Tuning a nanobody against a putative viral primase

The surface this nanobody covers is a stretch of beta strands and connecting loops, where aromatic and hydrophobic side chains lie among polar and charged ones. It belongs to a putative primase from a viral metagenome, possibly just one domain of that protein. All structures and binding effects here are computed rather than measured, so they may be mistaken.

Target: MTIMSDYKSIEVQERLAGRYDLRLISRNKNEVLYKCKCPFHKADNGALTLAVMFISDFVHCYQCNYTSDLDTFFERVTAILYSKQTKGAKP

Starting nanobody: QVQLQESGGGLVQAGGSLRLSCAASGRTFSISVMGWFRQAPGKEREFVAAIDAGGDNSYDADSVKGRFAISRDNAKNTVYLQMNSLKPEDTAVYYCAALTVERGYDDDDPKLYWGQGTQVTVSS

The predicted pose of the binder on its target:
Amino acid sequence: MTIMSDYKSIEVQERLAGRYDLRLISRNKNEVLYKCKCPFHKADNGALTLAVMFISDFVHCYQCNYTSDLDTFFERVTAILYSKQTKGAKP
Amino acid sequence: QVQLQESGGGLVQAGGSLRLSCAASGRTFSISVMGWFRQAPGKEREFVAAIDAGGDNSYDADSVKGRFAISRDNAKNTVYLQMNSLKPEDTAVYYCAALTVERGYDDDDPKLYWGQGTQVTVSS
Repeated sequence: MTIMSDYKSIEVQERLAGRYDLRLISRNKNEVLYKCKCPFHKADNGALTLAVMFISDFVHCYQCNYTSDLDTFFERVTAILYSKQTKGAKP
Repeated sequence: QVQLQESGGGLVQAGGSLRLSCAASGRTFSISVMGWFRQAPGKEREFVAAIDAGGDNSYDADSVKGRFAISRDNAKNTVYLQMNSLKPEDTAVYYCAALTVERGYDDDDPKLYWGQGTQVTVSS
């Protein structure tokens, strides 16, 4: 399932980084590496433990070991955010 | 720093098997996950499989599920890719990669390292 197909585009990378609060670590010809807070576990002190690799199409949390491709990651994160906003009851 | 050395590539007929090895050296204690990627002629590099440092968790790309298996020998700092039921479309240069994480004073520093690649050619 390909929802956002051009992960090698800098414009796409920057839009996703803004939407999901990803911090840029490095950008070169071999890889574009970001990291963020892992949405799948609670890290001590809010540490950023999830690596997002746009060229390799690979996501890995080096604390809880979540691993997936980018499509799966962004689908799951989007579902988490959507469920928090659309429950219809006030939090 | 981490150095990665692949081996085990070669020529094999369709339906056959190969086992690739990737030996890690250097600061291997910092490796969080190791994996395999491949690049066929005229195509972009794609993910194949990955395994965490403890060997407990692994992930395979859909295109190789049921045919390839990644495993790890922690005593040798080596990961393996067992490739079965090979098809001509599996022909590619296979690269080993490792994601390392060094604890910093105020932030962790993830880095990605690559091997030189090993050629796999599957004839029909």

Residues are numbered sequentially along each chain, not by an antibody scheme. Each round makes paired swaps in the binder and compares the variant with the parent sequence, the best design so far.

Round 1. Sort V33L/D107E into one of three predicted bins: stronger binder, weaker binder, or no change.

Result: Essentially no change, so the parent sequence stays. In CDR1, leucine packs against target F58 and H60 as valine does. In CDR3, glutamate keeps aspartate's salt bridges to target R23 and K35. Binder R45 gains a salt bridge to target E31, perhaps offset by binder A50 leaving target F58 and binder D52 losing its hydrogen bond to target N65.

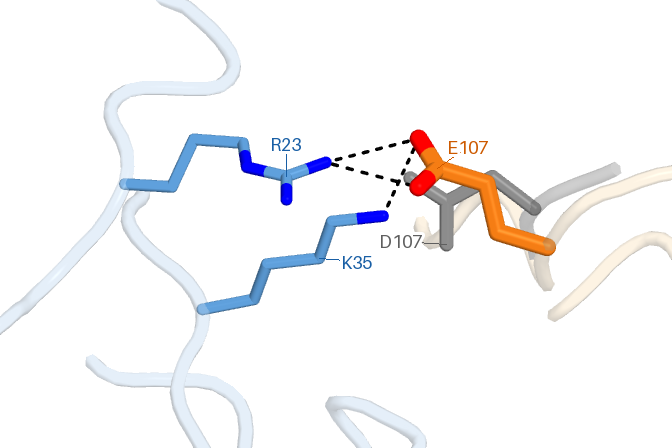
D107E beside target R23 and K35, with the old side chain gray, the new one orange and target residues blue. The close-ups each come from a single predicted structure, whose polar contacts are dashed; the discussion ignores those that don't recur across predictions.

Round 2. Is the Y59L/L99H variant predicted to enhance binding?

Result: No, predicted binding drops sharply, and the variant cannot be placed reliably. In the parent sequence, Y59 in CDR2 rests on target T67 and S68, and L99 in CDR3 on target M53 and H60. Losing a ring at one site or adding polarity at the other could be responsible.

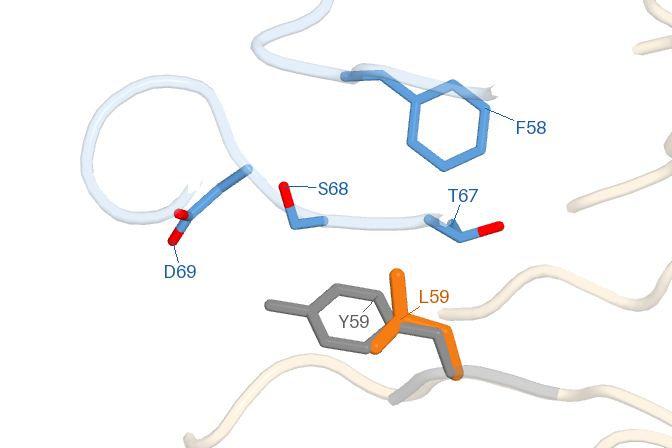
Y59L, laid onto the earlier pose, near target F58, T67, S68 and D69.

Round 3. How does V33A/Y59F change predicted affinity?

Result: It probably raises it, and this variant becomes the parent sequence. The smaller A33 still touches target F58 and H60. Without the hydroxyl, the ring at 59 extends its packing from target T67 and S68 to D69 and T72, suggesting a closer fit. Binder S32 adds a backbone hydrogen bond to target H60, and binder N57 meets target N65. Either swap could contribute.

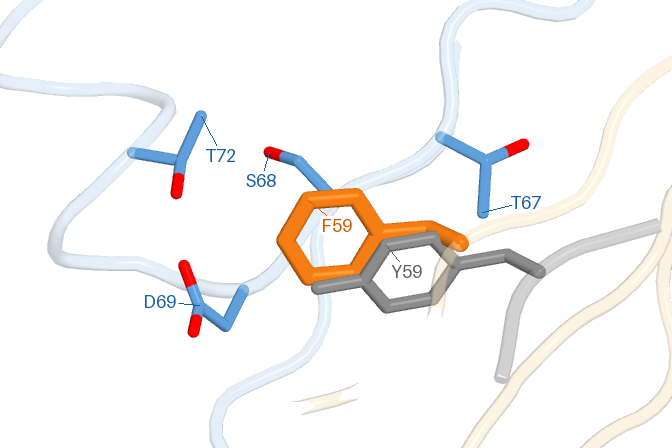
Y59F with target T67, S68, D69 and T72.

Round 4. In the prediction, does F59Y/Y105D improve binding, or is it a liability?

Result: It's a large predicted liability. Tyrosine keeps only target T67 from the patch phenylalanine covers, while binder N57 and P110 lose their packing on target N65 and K35, respectively. Position 105 in CDR3 has no stable target contact either way, though it might shape the loop.

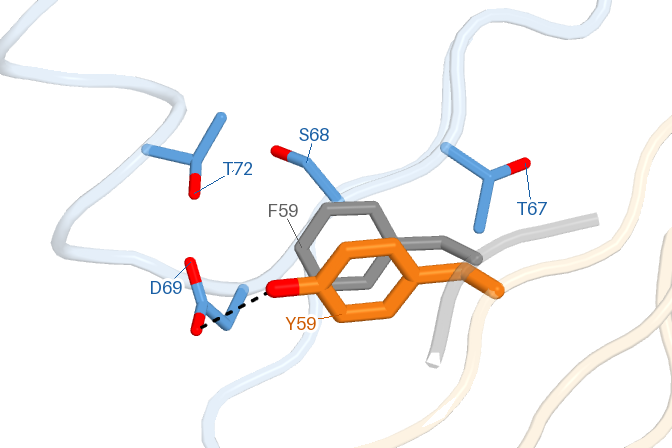
F59Y alongside target T67, S68, D69 and T72.

Round 5. Where does R103Y/P110V fall in the prediction: stronger binder, weaker binder, or no change?

Result: Stronger binder, as modelled, and both CDR3 swaps carry forward. R103 has no lasting target contact, whereas Y103 lays its ring against target Y62. V110 keeps proline's contact with Y62 but gives up target L33 and K35. Binder D108 trades a backbone hydrogen bond to K35 for a hydrogen bond to Y62. Gathering the loop around this exposed tyrosine plausibly helps.

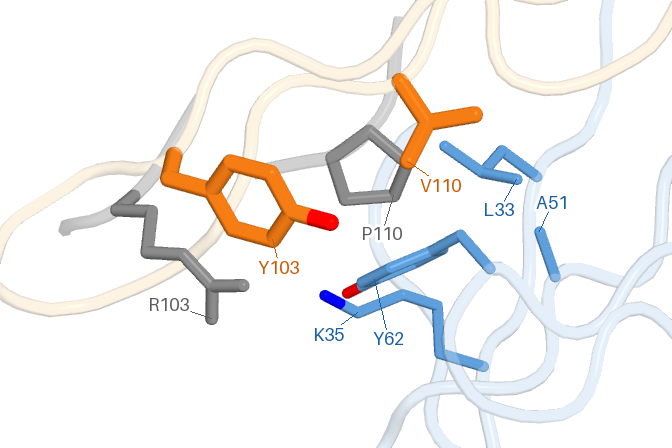
R103Y and P110V with target L33, K35, A51 and Y62.

Round 6. Does D106Y/K111E enhance modelled binding?

Result: Yes, it is predicted to, and both swaps join the parent sequence. Neither CDR3 position steadily touches the target, before or after. Binder V110 now reaches target L33, which hints at a loop adjustment, but the contacts leave the gain largely unexplained.

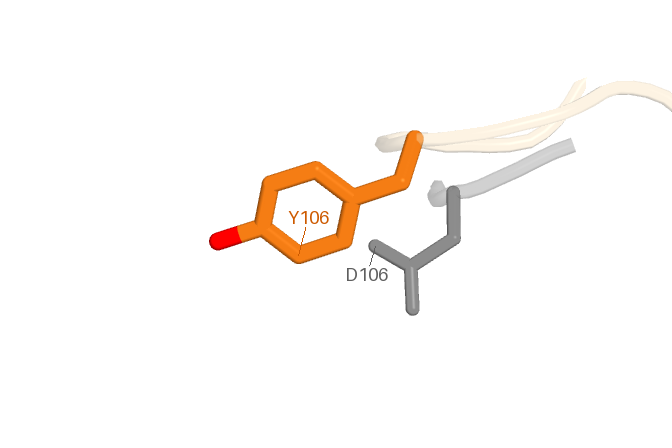
D106Y, with no target residue close enough to be drawn.

Round 7. What does S32F/F59G do to computed affinity?

Result: It probably lowers it greatly, and no dependable pose emerges. In the parent sequence, little S32 in CDR1 hydrogen-bonds to target H60, which a phenylalanine side chain cannot do. Glycine also removes the ring covering target T67 through D69 and T72. Either loss could matter.

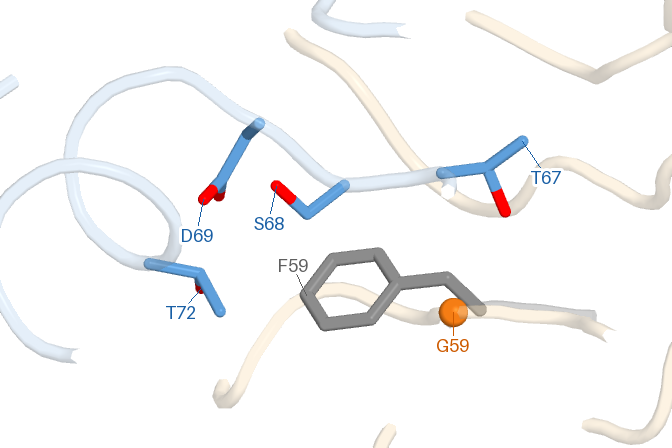
F59G beside target T67, S68, D69 and T72.

Round 8. Is V101F/Y103M a predicted improvement or a liability?

Result: A severe predicted liability, with the binder's placement left uncertain. Both original CDR3 residues press against target Y62. Phenylalanine may be too bulky for valine's space, and flexible methionine lacks the flat face of tyrosine.

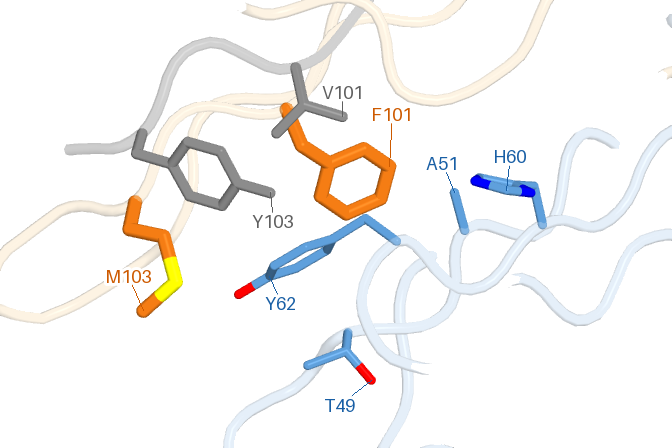
V101F and Y103M near target T49, A51, H60 and Y62.

Round 9. Choose a predicted bin for S32Y/D52E: stronger binder, weaker binder, or no change.

Result: A much weaker binder in the prediction, without a trustworthy pose. Tyrosine puts a large ring where S32 bonds to target H60, and glutamate lengthens the CDR2 side chain that hydrogen-bonds to target N65. These polar contacts may depend on short side chains.

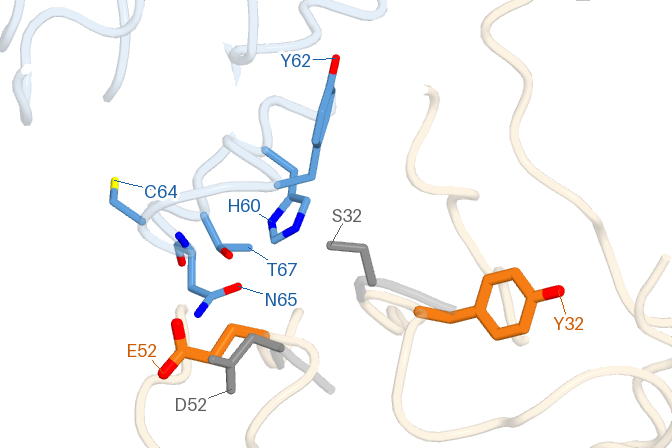
S32Y and D52E, laid onto the earlier pose, near target H60, Y62, C64, N65 and T67.

Round 10. Is F59L/V101L expected to enhance binding?

Result: No, expected binding falls steeply, and the complex is poorly defined. Both sites stay hydrophobic, so shape is the likelier issue. Leucine may not span target T67 to T72 as F59 does, or may fit target Y62 less neatly than V101.

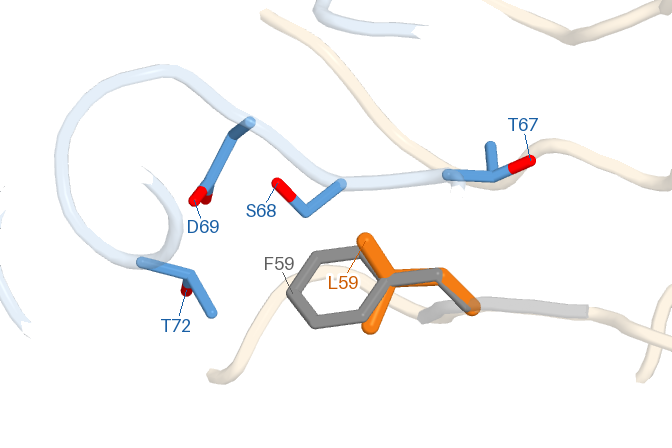
F59L, laid onto the earlier pose, with target T67, S68, D69 and T72.

Round 11. How does A50V/V101N shift predicted affinity?

Result: Probably far downward, with no convincing pose. A50 in CDR2 sits against target F58, where valine's extra bulk might crowd the ring. Asparagine replaces V101's hydrophobic contact on target Y62 with a polar amide.

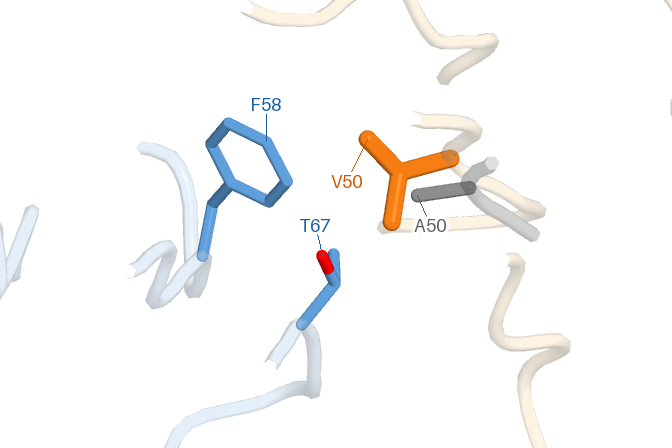
A50V next to target F58 and T67.

Round 12. Does D107I/L112Q improve computed binding, or is it a liability?

Result: It's a major computed liability, and the binder finds no reliable position. Isoleucine cannot form D107's salt bridge to target K35, and glutamine puts a polar group where L112 meets target M53. Both CDR3 swaps appear to mismatch their partners.

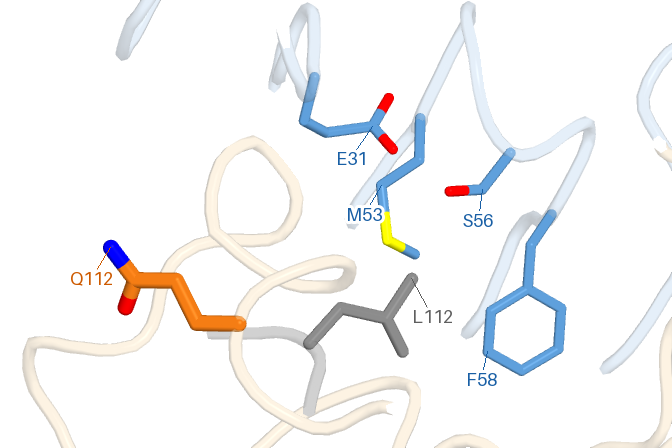
L112Q, laid onto the earlier pose, near target E31, M53, S56 and F58.

Round 13. Sort D52N/F59Y by prediction: stronger binder, weaker binder, or no change.

Result: A far weaker predicted binder. N52 still touches target N65 but loses aspartate's hydrogen bond. Tyrosine at 59 gains a hydrogen bond to target T72 while leaving D69, and binder S32 loses its backbone bond to target H60. The new bond apparently fails to compensate.

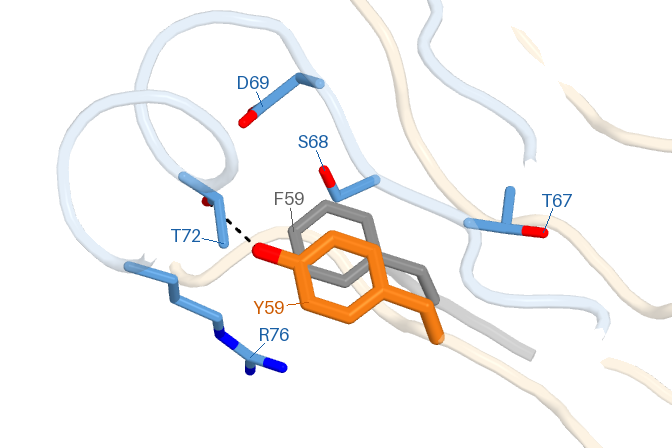
F59Y with target T67, S68, D69, T72 and R76.

Round 14. Does N57V/V101K enhance predicted binding?

Result: No, it strongly reduces predicted binding. Position 57 in CDR2 still packs on target N65, and 101 on target Y62, so the contacts alone don't explain it. Valine may suit polar N65 poorly, or lysine's charge may be costly to bury.

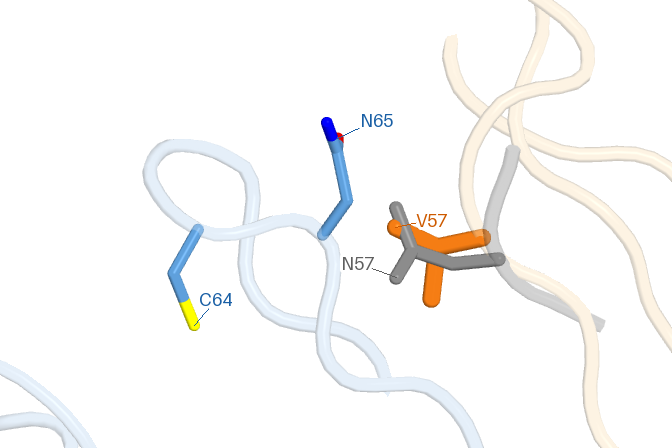
N57V beside target C64 and N65.

Round 15. How does L99G/D108Y change modelled affinity?

Result: It probably lowers it substantially, leaving the pose in doubt. Glycine removes the leucine that now lies across target M53, F58 and H60. Tyrosine replaces the short aspartate that touches and hydrogen-bonds to target Y62, possibly crowding that site.

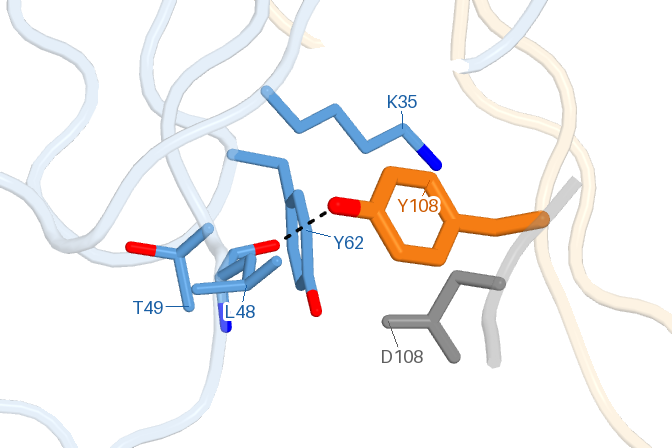
D108Y near target K35, L48, T49 and Y62.

Round 16. Is F59Y/Y103R predicted to improve binding, or to be a liability?

Result: It's a large predicted liability. Tyrosine at 59 hydrogen-bonds to target D69 and T72 but no longer packs on T72, and arginine at 103 loses the contact with target Y62. Every return to Y59 fares badly, which points toward phenylalanine, although another swap always accompanies it.

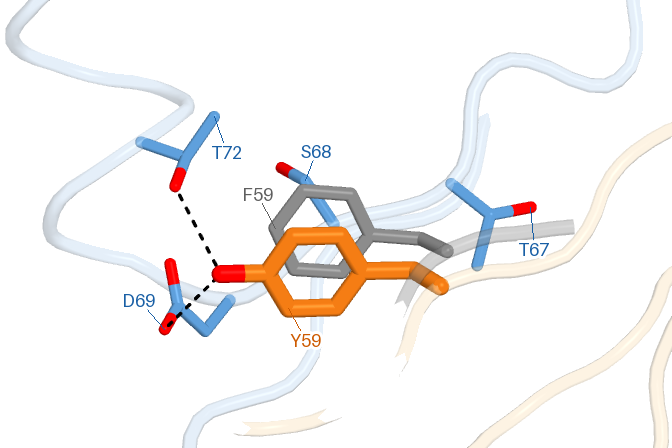
F59Y against target T67, S68, D69 and T72.

The best design comes from round 6 and carries V33A/Y59F/R103Y/D106Y/P110V/K111E. It is predicted to bind far better than the start, with moderate confidence in the modelled interface.

Final nanobody: QVQLQESGGGLVQAGGSLRLSCAASGRTFSISAMGWFRQAPGKEREFVAAIDAGGDNSFDADSVKGRFAISRDNAKNTVYLQMNSLKPEDTAVYYCAALTVEYGYYDDDVELYWGQGTQVTVSS

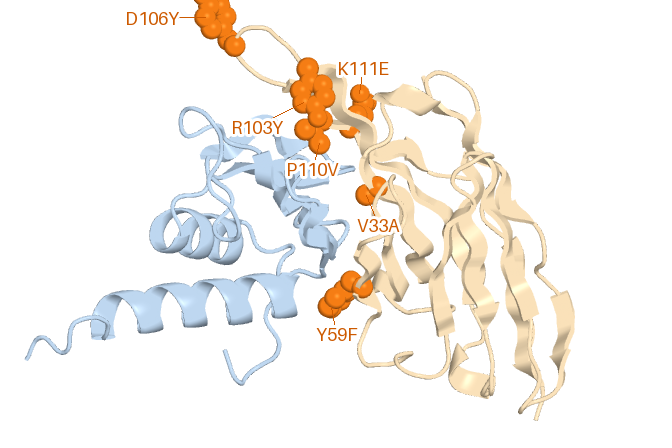
The whole final complex, with the target pale blue, the binder pale orange and side chains that differ from the start as orange spheres.

What does this target want? Because swaps come in pairs, each preference is an inference. The predictions favor phenylalanine at binder position 59, covering target T67, S68, D69 and T72. Around target Y62, they favor compact V101 and V110, aromatic Y103 and hydrogen-bonding D108. Across target M53, F58 and H60, they favor hydrophobic L99 and L112 with small A33 and A50. Short polar S32 and D52 suit target H60 and N65, and an acid at 107 suits target K35. Untested framework contacts complete the interface, including binder F37 and F47 on target F58 and binder E44 paired with target K8.

The predictions argue against large rings at 32, against tyrosine, leucine or glycine at 59, against larger or polar residues at 101, and against giving up the leucines at 99 and 112.